# Mutating a minibinder against a Sanguibacter DUF7882 protein

The binder covered two helices and an adjoining loop of a DUF7882 domain-containing protein from Sanguibacter, a surface with a hydrophobic centre and charged edges. All structures and binding effects described here were computed, not measured.

Target sequence: MGTLKYGDDSYAVADKDLAGLQLATVEAFQHRQGFFVELQGLQNTVTLSFSPGVPITFRIDTSDPIHSGADVVAGWVRQAGKGGTVEIPI

Starting binder, 90 residues: MSEEEKEKLREEIIDFLMEAFIEAKKERGKEVDVDAVKKVAKEIVKKLTKIFDPEGAFEYLKSRRRDYREEGEDGDVNFFLYLKALAKLN

In silico complex, binder last:
Amino acid sequence: MGTLKYGDDSYAVADKDLAGLQLATVEAFQHRQGFFVELQGLQNTVTLSFSPGVPITFRIDTSDPIHSGADVVAGWVRQAGKGGTVEIPI
Amino acid sequence: MSEEEKEKLREEIIDFLMEAFIEAKKERGKEVDVDAVKKVAKEIVKKLTKIFDPEGAFEYLKSRRRDYREEGEDGDVNFFLYLKALAKLN
């Protein structure tokens, strides 16, 4: 389990989802495209506006291979690249 | 998948990236430094195979190149720019 730091806030996120989100962020920010990330918890949902210049840190807790799903991540990359919403159950 | 099969896939991914890098540079009339391009391709494979299995990494990269090519005539150039950004990923 890793950590997404957004501004002064920290969220517990699985390492596989952090790795995928990082790839989606690289794609979107390469073209100066902001997008939204929706962290879907059991009790609440948090929507974060990802844009260039916002302090965002991906803290992955393992050095081992992560085994993220390539089709899921490709979908997230497409959503981020068009300013859409990346939905992540947590 | 055996370690031999994984290594063969990594070499196939390197070859795929080399072809994409060379095509983008030739279209712009630039000289190709094959050793430098191969070093970057190896770095990308190293980073992506921490996230995906080698088969998944290959499918992800093919999907991204296809998506860029469908967006317009500058597809391979834009794929090249994405790969440069990806090479800087932690």
């Amino acid at each position: 389990m890793g950590t997404l730091k957004y501004g002064d806030d920290s969220y517990a996120v699985a390492d596989k989802d952090l790795a995928g989100l990082q790839l989606a962020t690289v794609e979107a920010f390469q073209h100066r495209q902001g997008f939204f990330v929706e962290l879907q918890g059991l009790q609440n949902t948090v929507t974060l506006s990802f844009s260039p210049g916002v302090p965002i840190t991906f803290r992955i807790d393992t050095s081992d291979p992560i085994h993220s799903g390539a089709d899921v991540v490709a979908g997230w990359v497409r959503q981020a690249g068009k300013g859409g919403t990346v939905e992540i159950p947590i | 998948m055996s370690e031999e099969e994984k290594e063969k896939l990594r070499e196939e991914i390197i070859d795929f990236l080399m072809e994409a890098f060379i095509e983008a540079k030739k279209e712009r009339g630039k000289e190709v430094d094959v050793d430098a391009v191969k070093k970057v391709a190896k770095e990308i494979v190293k980073k992506l195979t921490k996230i995906f299995d080698p088969e998944g990494a290959f499918e992800y990269l093919k999907s991204r190149r296809r998506d860029y090519r469908e967006e317009g005539e500058d597809g391979d150039v834009n794929f090249f720019l994405y790969l440069k950004a990806l090479a800087k990923l932690n």

The target's Leu23, Val73 and Val77 formed the centre, with Glu27, Arg78 and the loop around His67 at its margins. At each step, a script mutated the best binder so far, the incumbent, and the variant was compared with it.

## 1. Phe52Val and Asp67Tyr

The binder's loop residue Phe52 packed against target Leu23, Ser68, Gly69, Ala70 and Val73, while its Asp67, in helix 3, formed a salt bridge with target Arg78. Computed binding fell sharply with Phe52Val and Asp67Tyr, and no reliable pose emerged. Valine probably underfilled the pocket and tyrosine lacked the charge, but their effects were not separated.

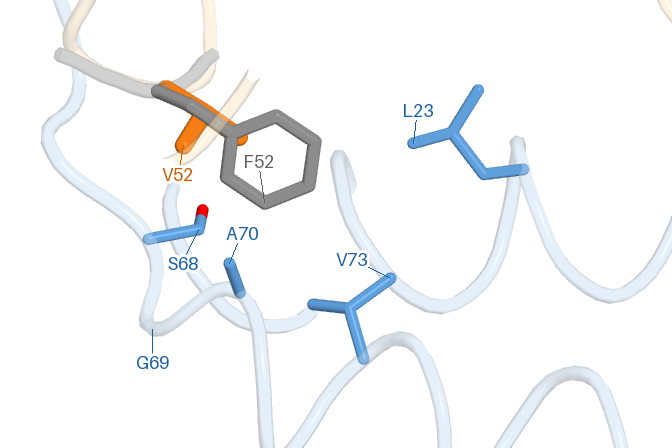
Phe52Val overlaid on the earlier pose near target Leu23, Ala70 and Val73, with the old side chain gray, the new one orange and target residues blue. Throughout, dashed lines are the polar contacts of just the one model drawn; a bond that most other predictions lack is treated as absent in the text.

## 2. Ser63Lys and Ala85Leu

Ser63Lys replaced a helix 3 residue hydrogen-bonded to target Arg78, and Ala85Leu enlarged a helix 4 residue touching target Gln30. The variant was a much poorer predicted binder and could not be placed with confidence. Charge repulsion from Arg78 or crowding at Gln30 may have contributed.

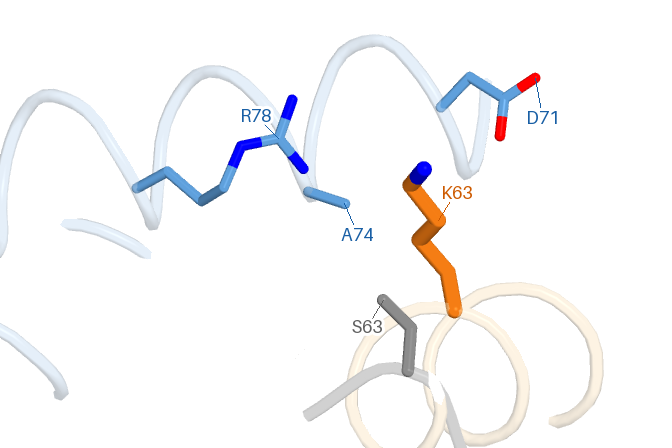
Ser63Lys beside target Asp71, Ala74 and Arg78.

## 3. Gly56Val and Ser63Lys

Gly56Val added a side chain where helix 3 grazed target Ala70, and Ser63Lys again replaced the hydrogen-bond partner of target Arg78. The modelled interface deteriorated. Val56 touched target His67 and Lys63 formed a salt bridge with target Asp71, but the backbone hydrogen bonds to the target loop rearranged and binder Ile51 left target Leu23. The new contacts apparently did not offset that shift.

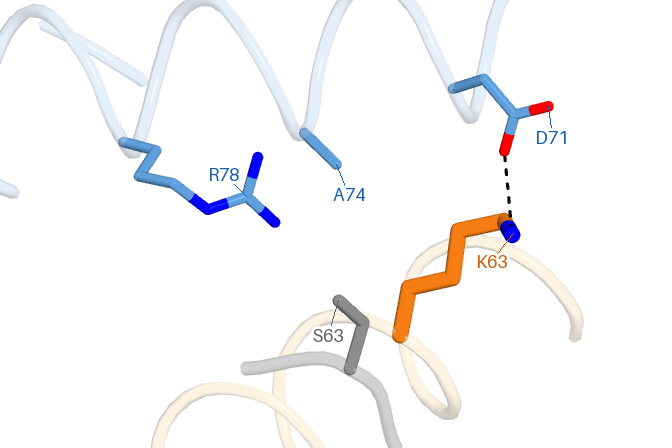
Ser63Lys with target Asp71, Ala74 and Arg78.

## 4. Phe52Tyr

Phe52Tyr added a hydroxyl to the ring lying between target Leu23 and Val73. The predicted loss was large, leaving no dependable pose. This pocket probably offered neither room nor a partner for a buried polar group.

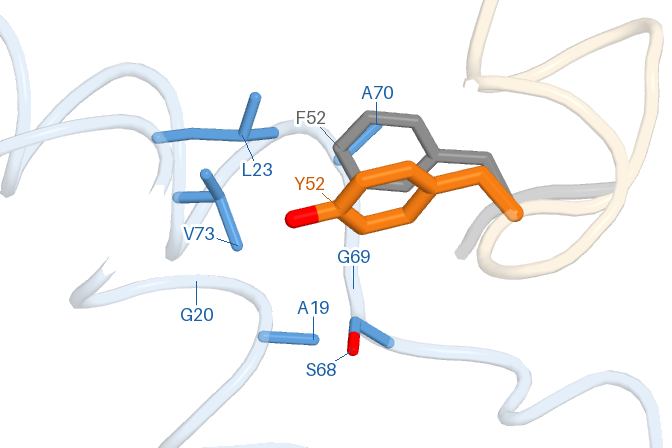
Phe52Tyr overlaid on the earlier pose, with target Ala19, Leu23 and Val73.

## 5. Phe52His and Gly56Val

Phe52His altered the same pocket residue, while Gly56Val replaced the glycine near target Ala70. Computed binding dropped steeply, and the binder's placement became uncertain. Histidine is smaller and more polar than phenylalanine, which plausibly suited the pocket badly, although Val56 may have shared responsibility.

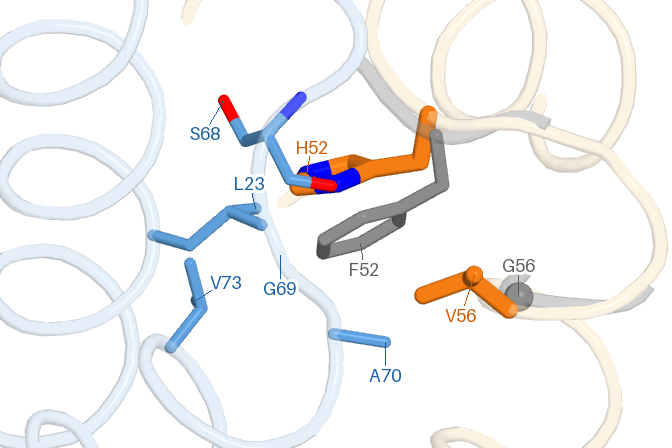
Phe52His and Gly56Val overlaid on the earlier pose, near target Leu23, Ala70 and Val73.

## 6. Leu48Glu and Tyr68Phe

Leu48Glu changed a helix 2 residue resting on target Leu23, and Tyr68Phe removed the helix 3 hydroxyl bonded to target Glu27. A large predicted loss followed, without a trustworthy pose. Either a charge against the hydrophobic centre or the missing hydrogen bond could explain it.

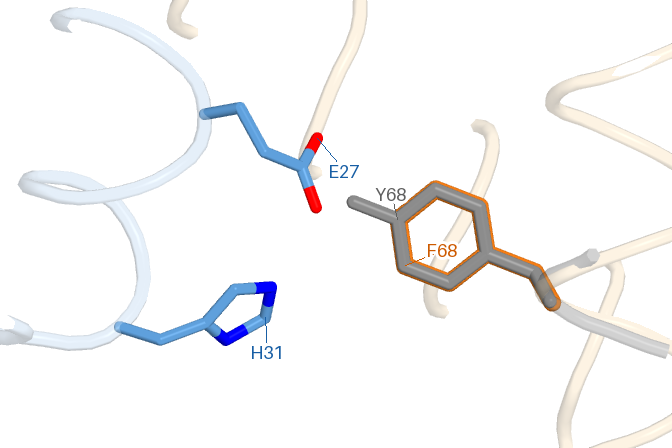
Tyr68Phe overlaid on the earlier pose, beside target Glu27 and His31.

## 7. Lys50Phe

The binder's Lys50, in helix 2, met the target only through a backbone hydrogen bond to Ile66. Lys50Phe made a better predicted binder and became the incumbent. The backbone bond persisted, and the ring packed along target Ser63, Asp64, Pro65 and Ile66. A broad nonpolar side chain evidently covered loop surface that lysine had left unused.

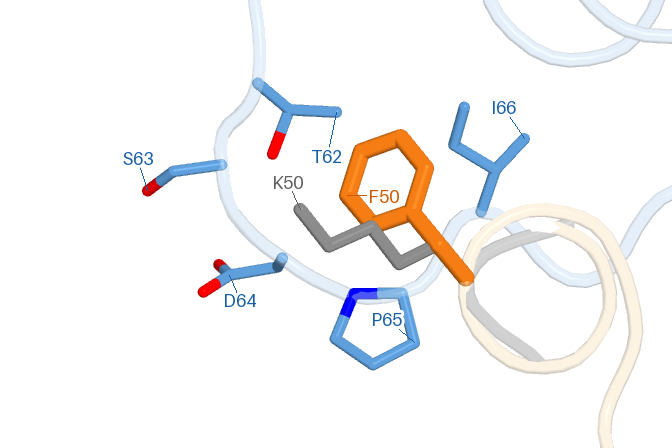
Lys50Phe beside the target loop from Thr62 to Ile66.

## 8. Gly56Gln

Gly56Gln placed a long polar side chain at the position skimming target Ala70. The modelled interface deteriorated markedly. Gln56 made only marginal contact with Ala70, while binder Phe52 lost target Gly69 and binder Tyr60 lost target Val73. As with valine, added bulk here may have disturbed neighbouring contacts.

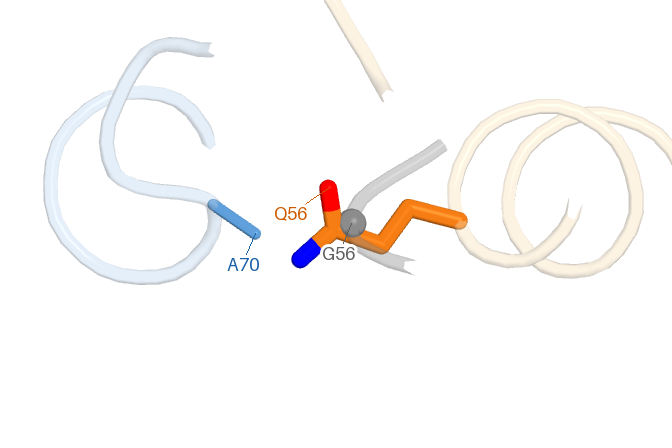
Gly56Gln next to target Ala70.

## 9. Asp67Glu and Tyr82Phe

Asp67Glu lengthened the acid paired with target Arg78, and Tyr82Phe changed a helix 4 ring lying against target Glu27. Computed binding went down substantially. Phe82 still touched Glu27, but Glu67 held no lasting target contact, and binder Ser63 also lost its bond to Arg78. Despite new contacts from binder Phe50 and Tyr60, releasing Arg78 was probably costly, though neither mutation was isolated here.

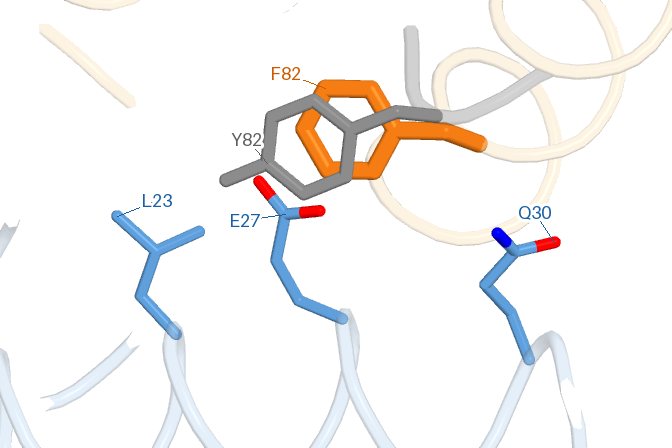
Tyr82Phe with target Leu23, Glu27 and Gln30.

## 10. Tyr68Glu

Tyr68Glu replaced the binder tyrosine hydrogen-bonded to target Glu27. This was a far poorer predicted binder, with no settled pose. The mutation removed a hydrogen-bond donor and probably set two negative charges against each other.

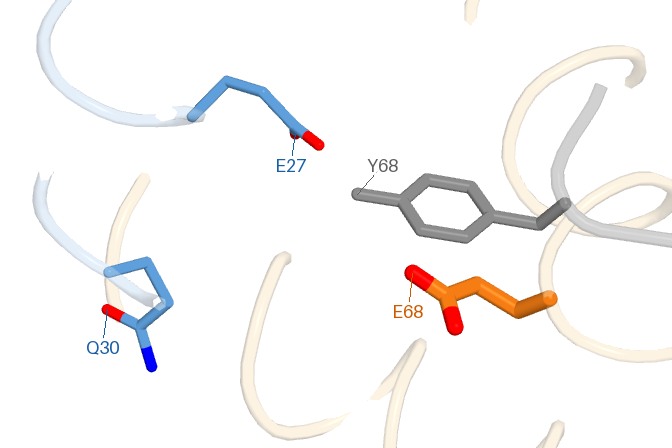
Tyr68Glu near target Glu27 and Gln30.

## 11. Val34Met and Glu59Lys

Val34Met, in helix 2, and Glu59Lys, in helix 3, changed residues with no persistent target contact. Computed binding went up, and both mutations entered the incumbent. Met34 remained outside the interface, whereas Lys59 formed a salt bridge with target Asp71. Replacing an acid with a base near that aspartate was the likelier cause, although it was not tested alone.

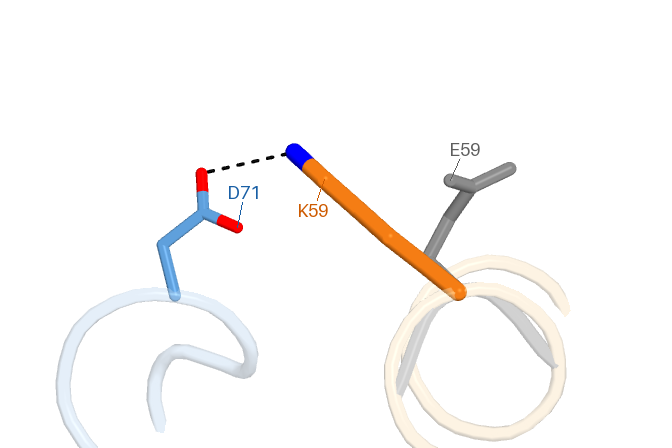
Glu59Lys beside target Asp71.

## 12. Ile44Ala and Ser63Ile

Ile44Ala shortened a helix 2 residue outside the interface, and Ser63Ile removed the hydroxyl bonded to target Arg78. The pair gave a predicted gain and was carried forward. Ala44 made no steady target contact, but Ile63 packed on target Ala74, and binder Lys59, Asp67 and Tyr68 added packing against target Ala70, Arg78 and Glu27, respectively. Nonpolar contact may have outweighed the lost hydrogen bond, though Ala44 could have helped indirectly.

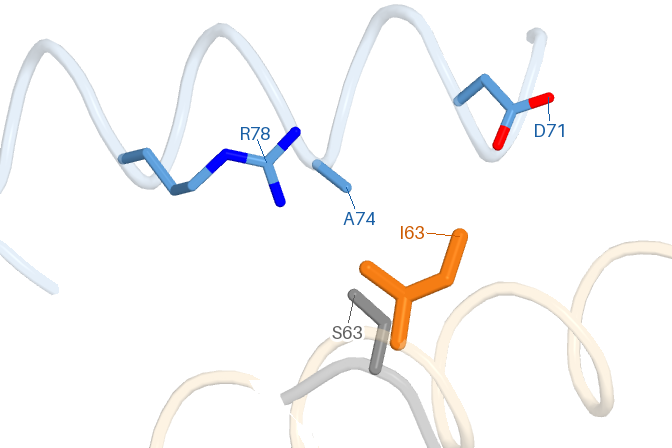
Ser63Ile with target Asp71, Ala74 and Arg78.

## 13. Lys8Arg and Ile51Thr

Lys8Arg changed a helix 1 residue that did not engage the target. Ile51Thr changed a helix 2 residue that packed on target Ala19 and Leu23 and made backbone hydrogen bonds to target His67 and Ser68. Computed binding fell heavily, and no convincing pose remained. Its location made Thr51 the more likely cause.

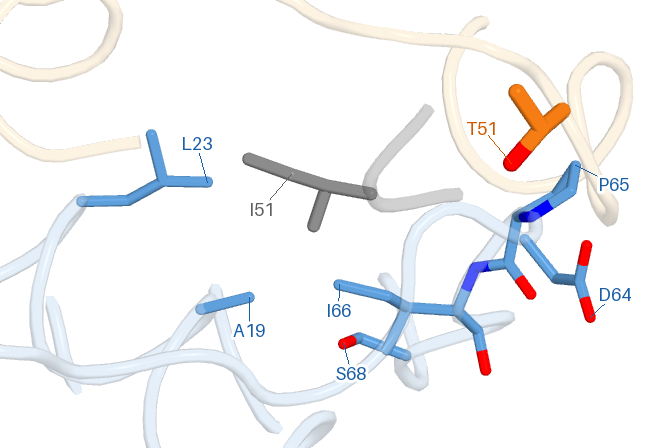
Ile51Thr overlaid on the earlier pose, near target Ala19, Leu23 and Ile66.

## 14. Ile51Thr

Ile51Thr was then made alone, at the same contact with target Ala19 and Leu23. The predicted loss was again large and the pose unresolved, so this mutation sufficed. Smaller, polar threonine probably weakened the packing that held the binder's backbone against the target loop.

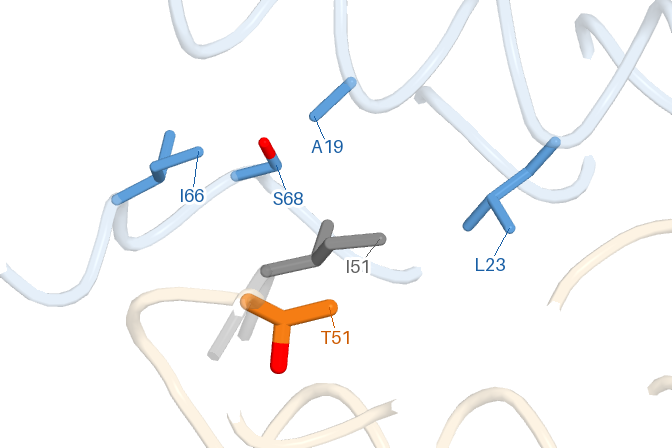
Ile51Thr overlaid on the earlier pose, with target Ala19, Leu23, Ile66 and Ser68.

## 15. Tyr82Phe and Leu89Ala

In the incumbent, Tyr82 hydrogen-bonded to the backbone of target Leu23 and packed on target Val26 and Glu27, while Leu89, near the binder's end, covered target Gln22 and Val26. With Tyr82Phe and Leu89Ala, the modelled interface deteriorated severely. Phe82 touched Leu23 and Glu27 without the hydrogen bond, and Ala89 scarcely reached Val26. Binder Ile51 and Ile63 also lost contacts with target His67 and Ala74, respectively, suggesting wider loosening.

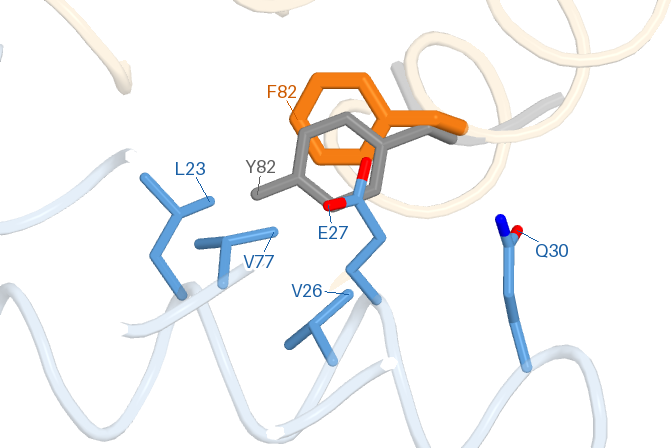
Tyr82Phe among target Leu23, Val26 and Glu27.

## 16. Tyr82Phe

Tyr82Phe alone removed the hydroxyl bonded to the backbone of target Leu23. Computed binding declined sharply. The ring packed on target Leu23 and Glu27 but no longer on Val26, with no contact changes elsewhere. The hydroxyl probably both supplied a bond and positioned the ring.

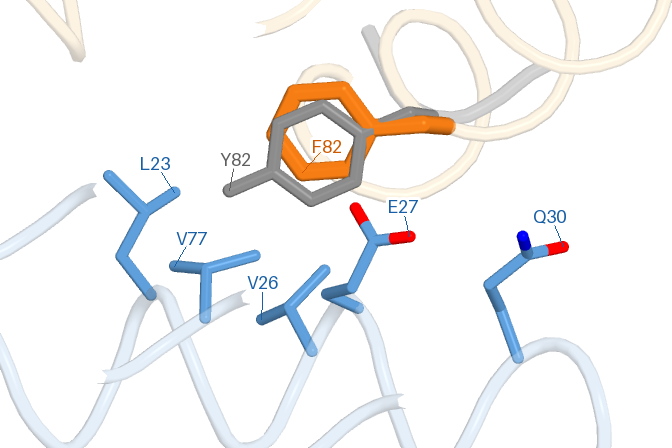
Tyr82Phe with target Leu23, Val26, Glu27 and Val77.

## 17. Asp53Glu and Leu89Ala

Asp53Glu lengthened a loop residue that by now only brushed target His67, and Leu89Ala trimmed the contact with target Gln22 and Val26. The result was a much poorer predicted binder. Glu53 hydrogen-bonded to His67, binder Ala85 reached target Gln30, and Ala89 retained only Val26. However, binder Ile51 lost its backbone bond to His67, Tyr82 its bond to target Leu23, and Tyr68 its packing on target Glu27. Those losses probably outweighed the additions.

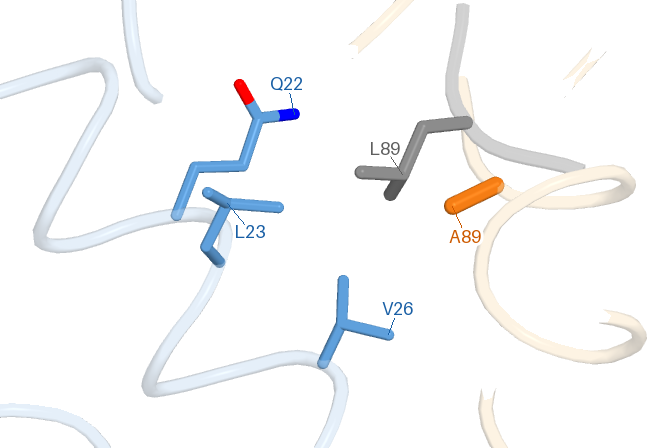
Leu89Ala beside target Gln22, Leu23 and Val26.

## The best design and what the predictions favored

The best design came from step 12 and carried Val34Met, Ile44Ala, Lys50Phe, Glu59Lys and Ser63Ile. It was a far better predicted binder than the start, with a confidently modelled interface.

Final binder: MSEEEKEKLREEIIDFLMEAFIEAKKERGKEVDMDAVKKVAKEAVKKLTFIFDPEGAFKYLKIRRRDYREEGEDGDVNFFLYLKALAKLN

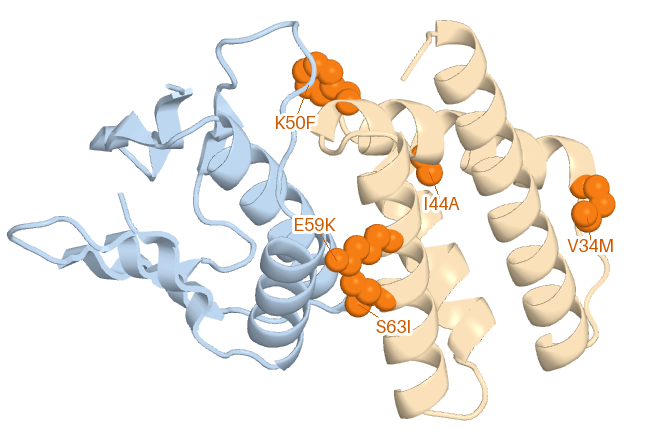
The final complex, with the target pale blue, the binder pale orange and side chains that differ from the start as orange spheres.

The predictions favored hydrophobic cover over the target's centre, supplied by binder Leu48, Ile51, Phe52, Tyr60 and Leu86 around target Leu23. Along the target loop, they favored phenylalanine at binder position 50, with backbone hydrogen bonds from positions 50 and 51. Binder Ile63 and Leu89 extended the packing to target Ala74 and Val26.

At the margins, the preferred design matched charges, pairing binder Lys59, Arg64 and Asp67 with target Asp71, Glu27 and Arg78, respectively. Binder Tyr68 and Tyr82 offered hydroxyls to target Glu27 and the Leu23 backbone.

Single mutations argued against threonine at binder position 51, tyrosine at 52, glutamine in place of Gly56, an acid at 68 and loss of the hydroxyl at 82. Replacing Asp67 or shortening Leu89 also looked unfavorable, but only in paired mutations. Overall, the predictions favored adding contacts at the edges while preserving the central packing and backbone bonds.